Minibinder variants against a bacterial iron-sulfur cluster assembly protein

The target is a bacterial iron-sulfur cluster assembly protein: MFDPNKPIVTLTDKAALHVQSLMNKAESDVIGLRVGIKTTGCSGMQYDVQFATEQKPFEDKVEEKGVTLFIDPTAVMFLIGSEMDWQEDKFAARFVFNNPNEIARCGCGESFSVAS

The starting minibinder is: GPYDPYLLAVIKAFKSELKIIKKTRSFSAENLYIAAIYLKRKIKKIEKKKVSKSVLNQFYKVYDEIRDLFEELNQ

This is the structural model for those sequences.
Amino acid sequence: MFDPNKPIVTLTDKAALHVQSLMNKAESDVIGLRVGIKTTGCSGMQYDVQFATEQKPFEDKVEEKGVTLFIDPTAVMFLIGSEMDWQEDKFAARFVFNNPNEIARCGCGESFSVAS
Amino acid sequence: GPYDPYLLAVIKAFKSELKIIKKTRSFSAENLYIAAIYLKRKIKKIEKKKVSKSVLNQFYKVYDEIRDLFEELNQ
């Protein structure tokens, strides 16, 4: 039996902690993050993560691990089954989305970091 | 209605992604189920707004396509 309440996207504990840290430092009118998709080239998809001060019409709200995400409806089918993670290495720190379905795109799909 | 251009963009994105999913069989039955539940809930919200019947019917068609694929995979 599949869970009808399973969220469109999930978060790792690491991502949730980082979002909580951002929210603690954010301006008082920020209520969460907005997740969307930007297209670049053939299969160059970029995840777009921005602060949100309101829920826009027809956006979905995901409340997981103490954080609030607003999902742009145009991104929903791309995000289903994805897990949002926070990645740090010696060159960059960024949100990434691990999507098991991305191998089906034109062979160059990948998770990208956030613009702020 | 005032939402029609926005909702047309949304449904176009759904159709484009669904085409790839069908060709590659890249969605699990669970992901199709989640997509169907999402669309069912979204359609109920759209029905309460001033949206043209033409736009709403496109959402019904996409929902039916996702359900058909779910039933095909979940046999």

All structures and binding effects here are computed estimates that only experiments could confirm.

The first mutant combines K19->E, A29->S and F70->Y. The binder's K19 has no steady contact with the target, while A29 in helix 2 and F70 in helix 3 rest against target F2. When these mutations enter the parent sequence, meaning the best design so far, predicted binding holds about steady. S29 and Y70 still touch F2, suggesting room for hydroxyl groups here. The parent sequence stays as it is.

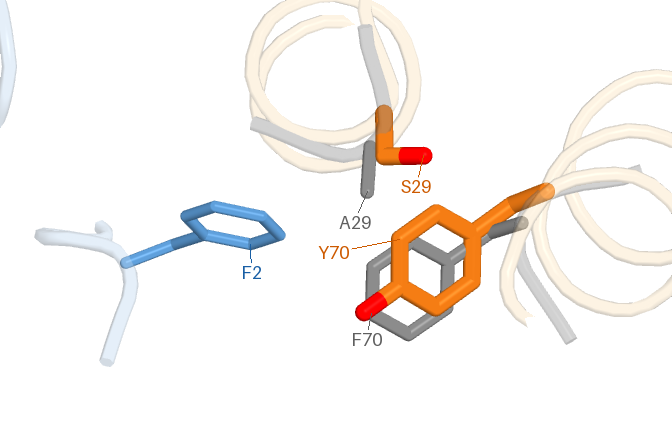
A29->S and F70->Y beside target F2, with old side chains gray, new ones orange and target residues blue. Only one of the repeated predictions is pictured each time, with dashes for its possible hydrogen bonds; the text goes by what most predictions agree on, which may be fewer bonds.

Next come F27->D, I34->L and Y38->A. The binder's loop residue F27 touches target I80 and N101. In helix 2, I34 meets target K6 and I80, while Y38 lies against target I8, D60 and V76 and hydrogen bonds to D60. Predicted affinity improves, and this becomes the parent sequence. L34 keeps the same partners, D27 and A38 only graze the target, and binder L18 and A35 gain contact with target M77. Smaller side chains may let the helices settle better, though this mutant cannot show which change matters.

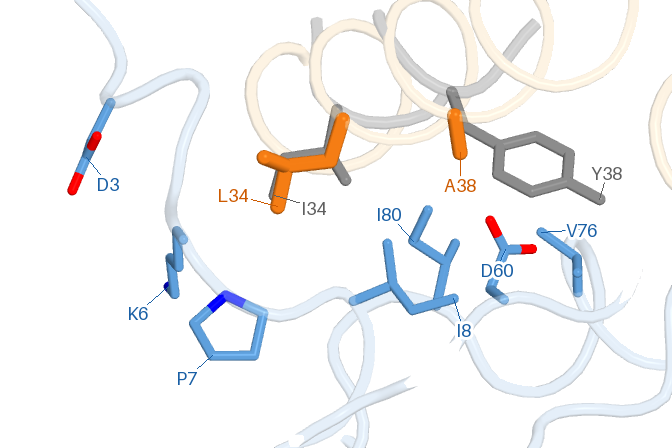
I34->L and Y38->A near target K6, I8, D60, V76 and I80.

A38->Y restores tyrosine where alanine just brushes target I8 and D60. The computed binding outlook is negative, so alanine stays. Y38 recovers its contacts and hydrogen bond, but binder K42 loses target P73 and binder K45 loses target F58. The ring's bulk probably costs more in overall fit than its own contacts repay.

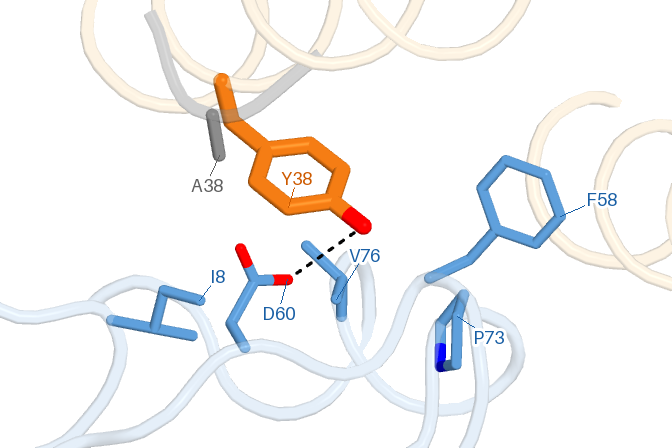
A38->Y among target I8, F58, D60, P73 and V76.

L34->I reverts the leucine that sits against target K6 and I80. Carrying it, the modelled complex appears about as stable as before, and the parent sequence keeps leucine. I34 touches both partners plus target I8, so either hydrophobic isomer seems to fit.

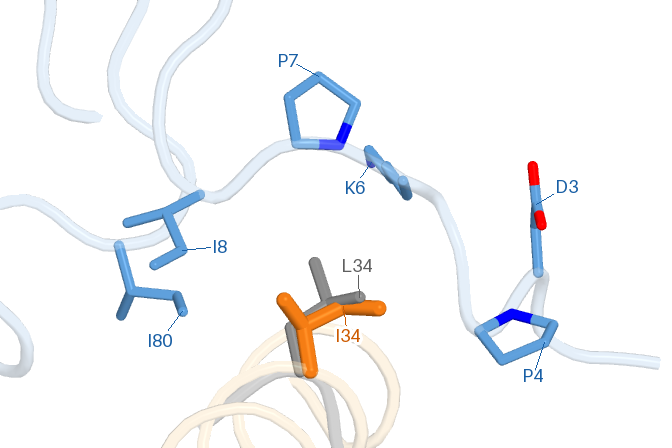
L34->I beside target K6, I8 and I80.

A9->K lengthens a helix 1 residue that scarcely reaches target T74. The mutant is expected to bind much as the parent sequence does, and is not kept. K9 now leans on T74, but a flexible side chain at what is probably the interface's rim seems to add little.

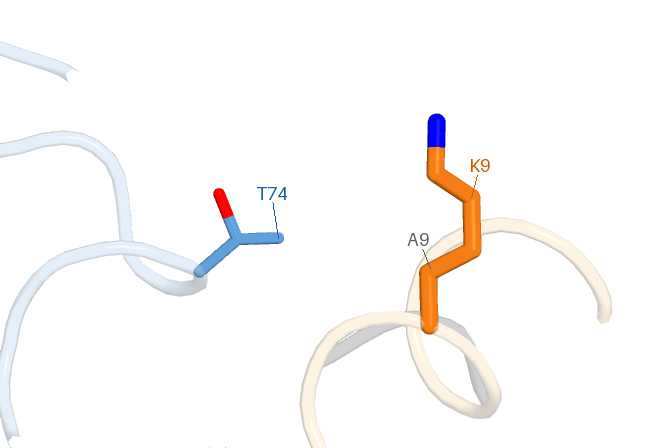
A9->K next to target T74.

Y33->F, L34->I and K42->R all fall in helix 2. Y33 touches target F2 and P4, and L34 touches target K6 and I80. K42 lies against target F58 and P73, hydrogen bonds to the F58 backbone and forms a salt bridge with target D60. Predicted engagement fades sharply, and the mutant is set aside. The binder shifts position, leaving F33 and I34 without steady contacts and R42 against target F78. Since I34 is tolerated alone, the missing hydroxyl at 33, the larger charged group at 42 or the combination is the likely cause.

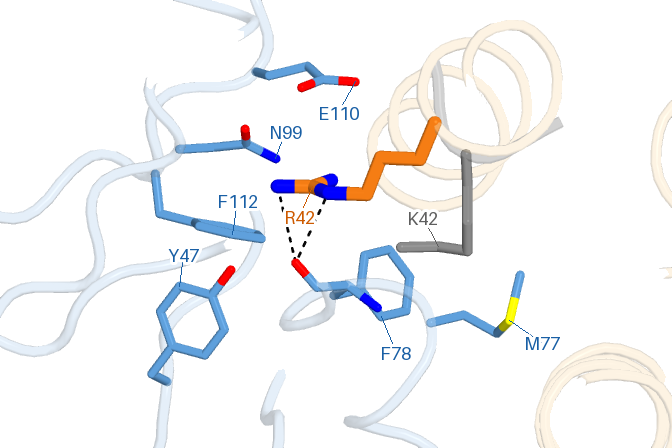
K42->R near target M77 and F78, with the old binder overlaid on the new pose.

L34->D puts a charge where leucine meets target K6 and I80. When it is introduced, predicted binding declines, so leucine remains. D34 forms a salt bridge with K6 and still touches I80, while binder Y33 loses target P4. The new ion pair probably cannot pay for stripping water from a carboxylate beside a hydrophobic residue.

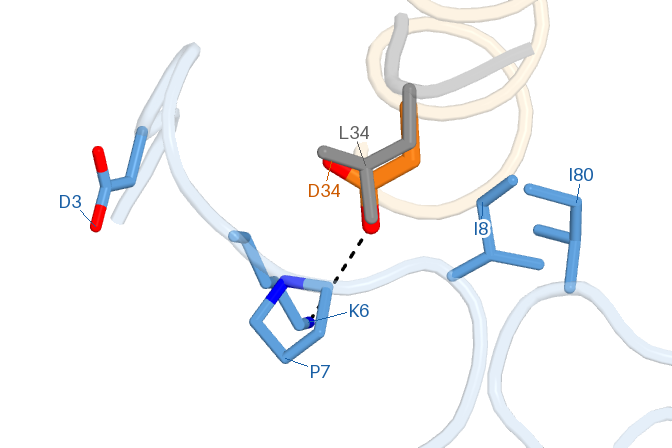
L34->D near target K6, I8 and I80.

Another mutant combines L18->S and I20->M in helix 1 with L34->Y. L18 contacts target M77, I20 contacts target R105, and L34 contacts target K6 and I80. Computed affinity weakens greatly, and none is kept. S18 hardly reaches M77, M20 has no steady partner, and Y34 trades I80 for target D3, hydrogen bonding to its backbone. Lost hydrophobic contact is a plausible cause, but the three effects cannot be separated.

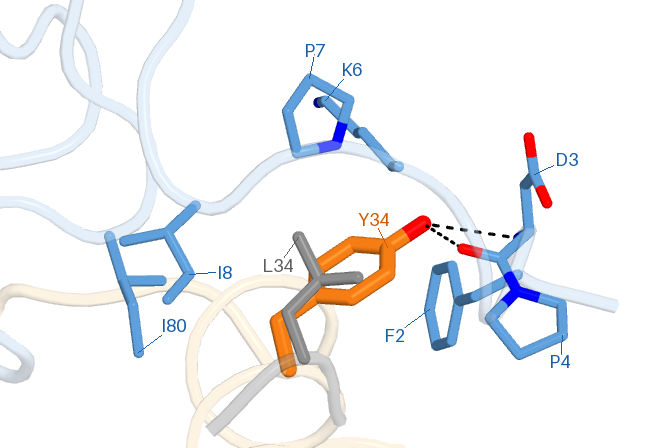
L34->Y near target D3, K6 and I80.

A9->G, I21->D and A35->M span the first two helices. A9 grazes target T74, I21 grazes target M77 and R105, and A35 sits against M77. The predicted outlook for binding is strongly negative, leaving the parent sequence unchanged. M35 reaches target M77 and I80, but binder L18 and L34 lose their respective contacts with them, and D21 has no steady partner. Methionine may crowd out its neighbours, while glycine and aspartate may destabilize helix 1.

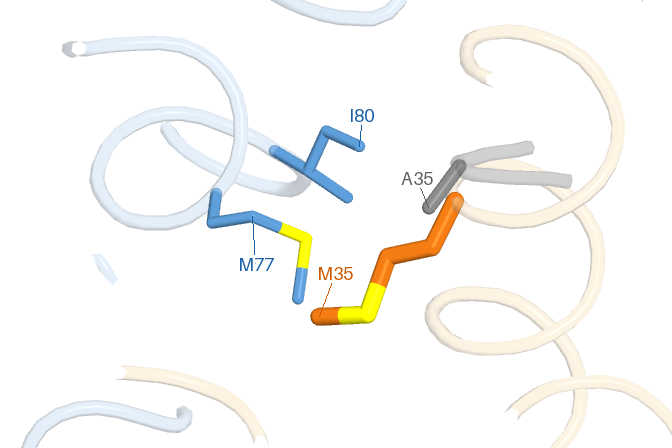
A35->M beside target M77 and I80.

Y33->K replaces the ring lying against target F2 and P4. With lysine here, the modelled complex appears less stable, so tyrosine stays. K33 keeps only F2, which now meets binder L34 and I37 instead of A29 and F70. A broad aromatic face probably suits the target's phenylalanine and proline better than a thin, charged chain.

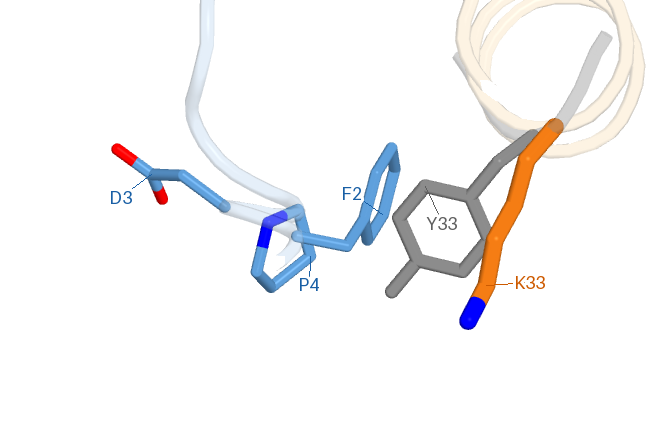
Y33->K beside target F2, D3 and P4.

V10->F enlarges a helix 1 residue resting on target P73. This mutant is predicted to bind far less avidly than the parent sequence and is dropped. F10 still touches P73, while binder K42 no longer does. That small change hardly explains the size of the loss, but the ring may be too large for the space.

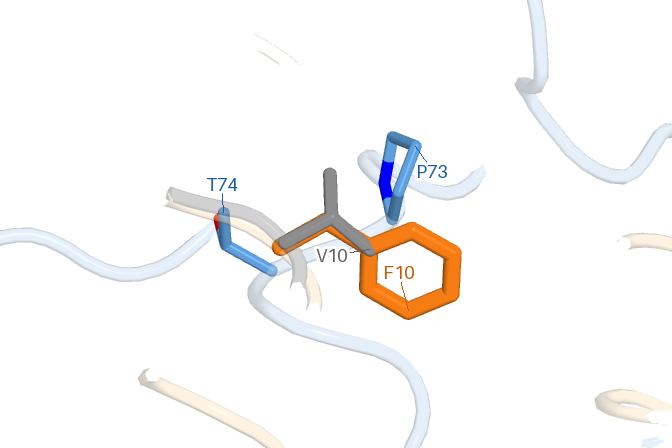
V10->F next to target P73 and T74.

L7->R, V10->A and L32->D alter three hydrophobic residues. L7 lies against target F58, V10 against target P73, and L32 just brushes target M77. Engagement is predicted to fall steeply, and the parent sequence stands. The binder cannot be placed reliably, so its new contacts are unknown. Adding charges and shrinking the valine may undermine the nonpolar interface or the binder's own fold.

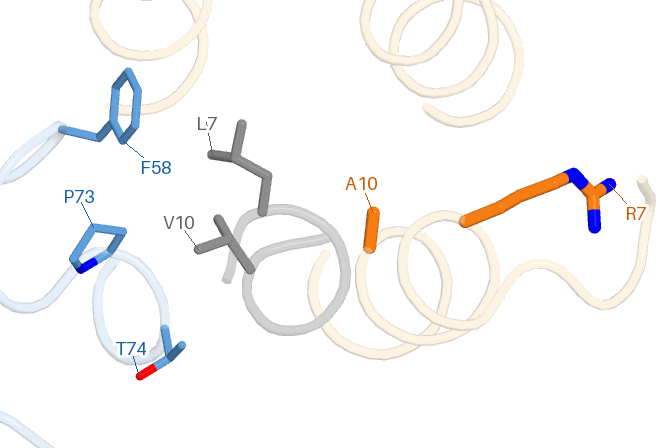
V10->A and L7->R near target F58, P73 and T74, with the mutant overlaid on the parent's pose.

F14->M removes a helix 1 ring that touches target V76 and M77. When it goes into the parent sequence, computed binding stays about level, and the change is not adopted. M14 retains M77 but not V76, suggesting that a flexible hydrophobic chain is adequate here.

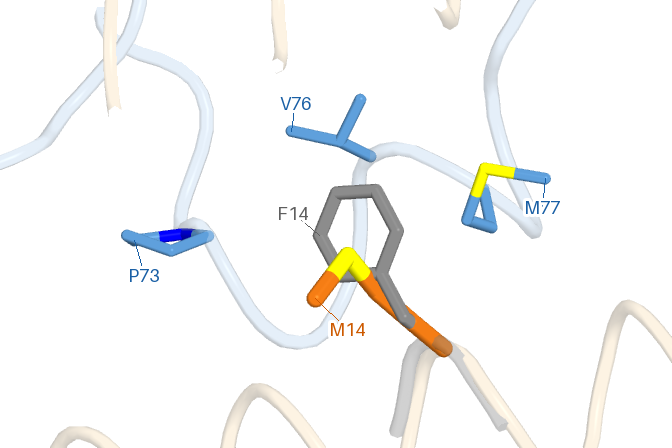
F14->M near target P73, V76 and M77.

Y6->F, A29->Q and K42->Q come together. Y6 in helix 1 touches target F58 and P73, A29 touches target F2, and K42 engages target F58, D60 and P73. Predicted affinity weakens, so the parent sequence is retained. F6 and Q29 keep their partners, and Q42 still hydrogen bonds to the F58 backbone but loses P73 and the D60 salt bridge. The missing charge is a reasonable suspect, though it is not tested alone.

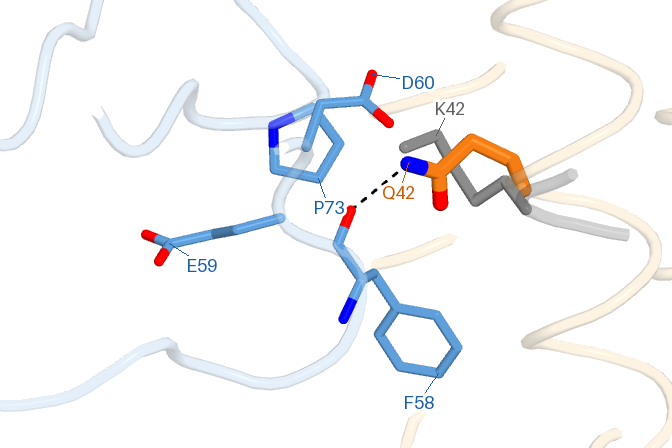
K42->Q beside target F58, E59, D60 and P73.

F14->Y adds a hydroxyl to the ring against target V76 and M77. The computed binding outlook is positive, and this becomes the parent sequence. Y14 keeps both partners and shows no new hydrogen bond to the target, while binder K42 loses target P73. The contacts do not explain the gain.

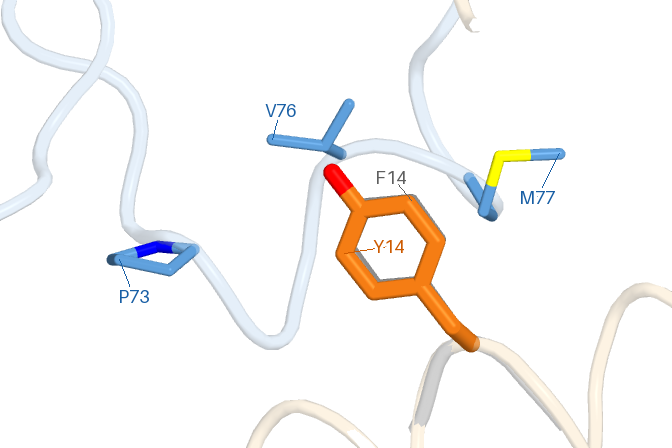
F14->Y near target P73, V76 and M77.

E30->D, K42->R and N74->Q are all conservative swaps. E30 in helix 2 touches target F2 and pairs with target K6, K42 holds target F58 and D60, and N74 in helix 3 grazes F2. This mutant's predicted engagement fades, and it is not carried forward. R42 keeps lysine's interactions and adds target P73, and Q74 settles against F2, but D30 loses the K6 salt bridge. Aspartate may be too short, or arginine may disturb the fit nearby.

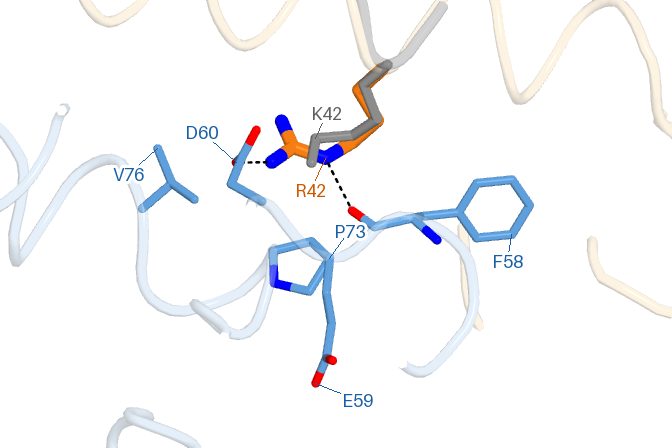
K42->R among target F58, D60, P73 and V76.

The best design overall carries F14->Y, F27->D, I34->L and Y38->A, and is predicted to bind far better than the start, with a confidently modelled interface: GPYDPYLLAVIKAYKSELKIIKKTRSDSAENLYLAAIALKRKIKKIEKKKVSKSVLNQFYKVYDEIRDLFEELNQ

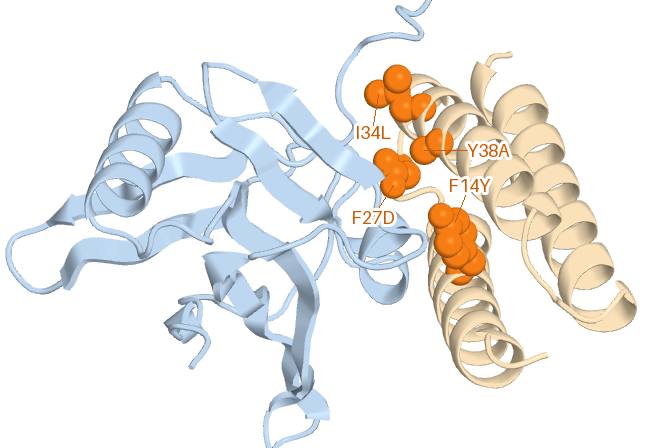
The whole complex, with the target pale blue, the binder pale orange and side chains that differ from the start as orange spheres.

The predictions favor a mostly hydrophobic binder face with carefully sized side chains. On helix 1, Y3, Y6 and L7 gather around target F58, a compact valine at 10 suits target P73, and Y14 and L18 cover target M77, with tyrosine preferred at 14 over phenylalanine or methionine. On helix 2, they favor tyrosine at 33 against target F2 and P4, leucine or isoleucine at 34 beside target K6, and small alanines at 38 and perhaps 35. Binder E17, E30 and K42 form salt bridges with target R105, K6 and D60, respectively, and look worth keeping, although none is varied alone.

The predictions argue against large rings at binder positions 10 and 38, lysine at 33 and aspartate at 34. Positions 34 and 38 also show that an added salt bridge or hydrogen bond can come with weaker predicted binding, so each side chain is best judged by how the whole interface fits around it.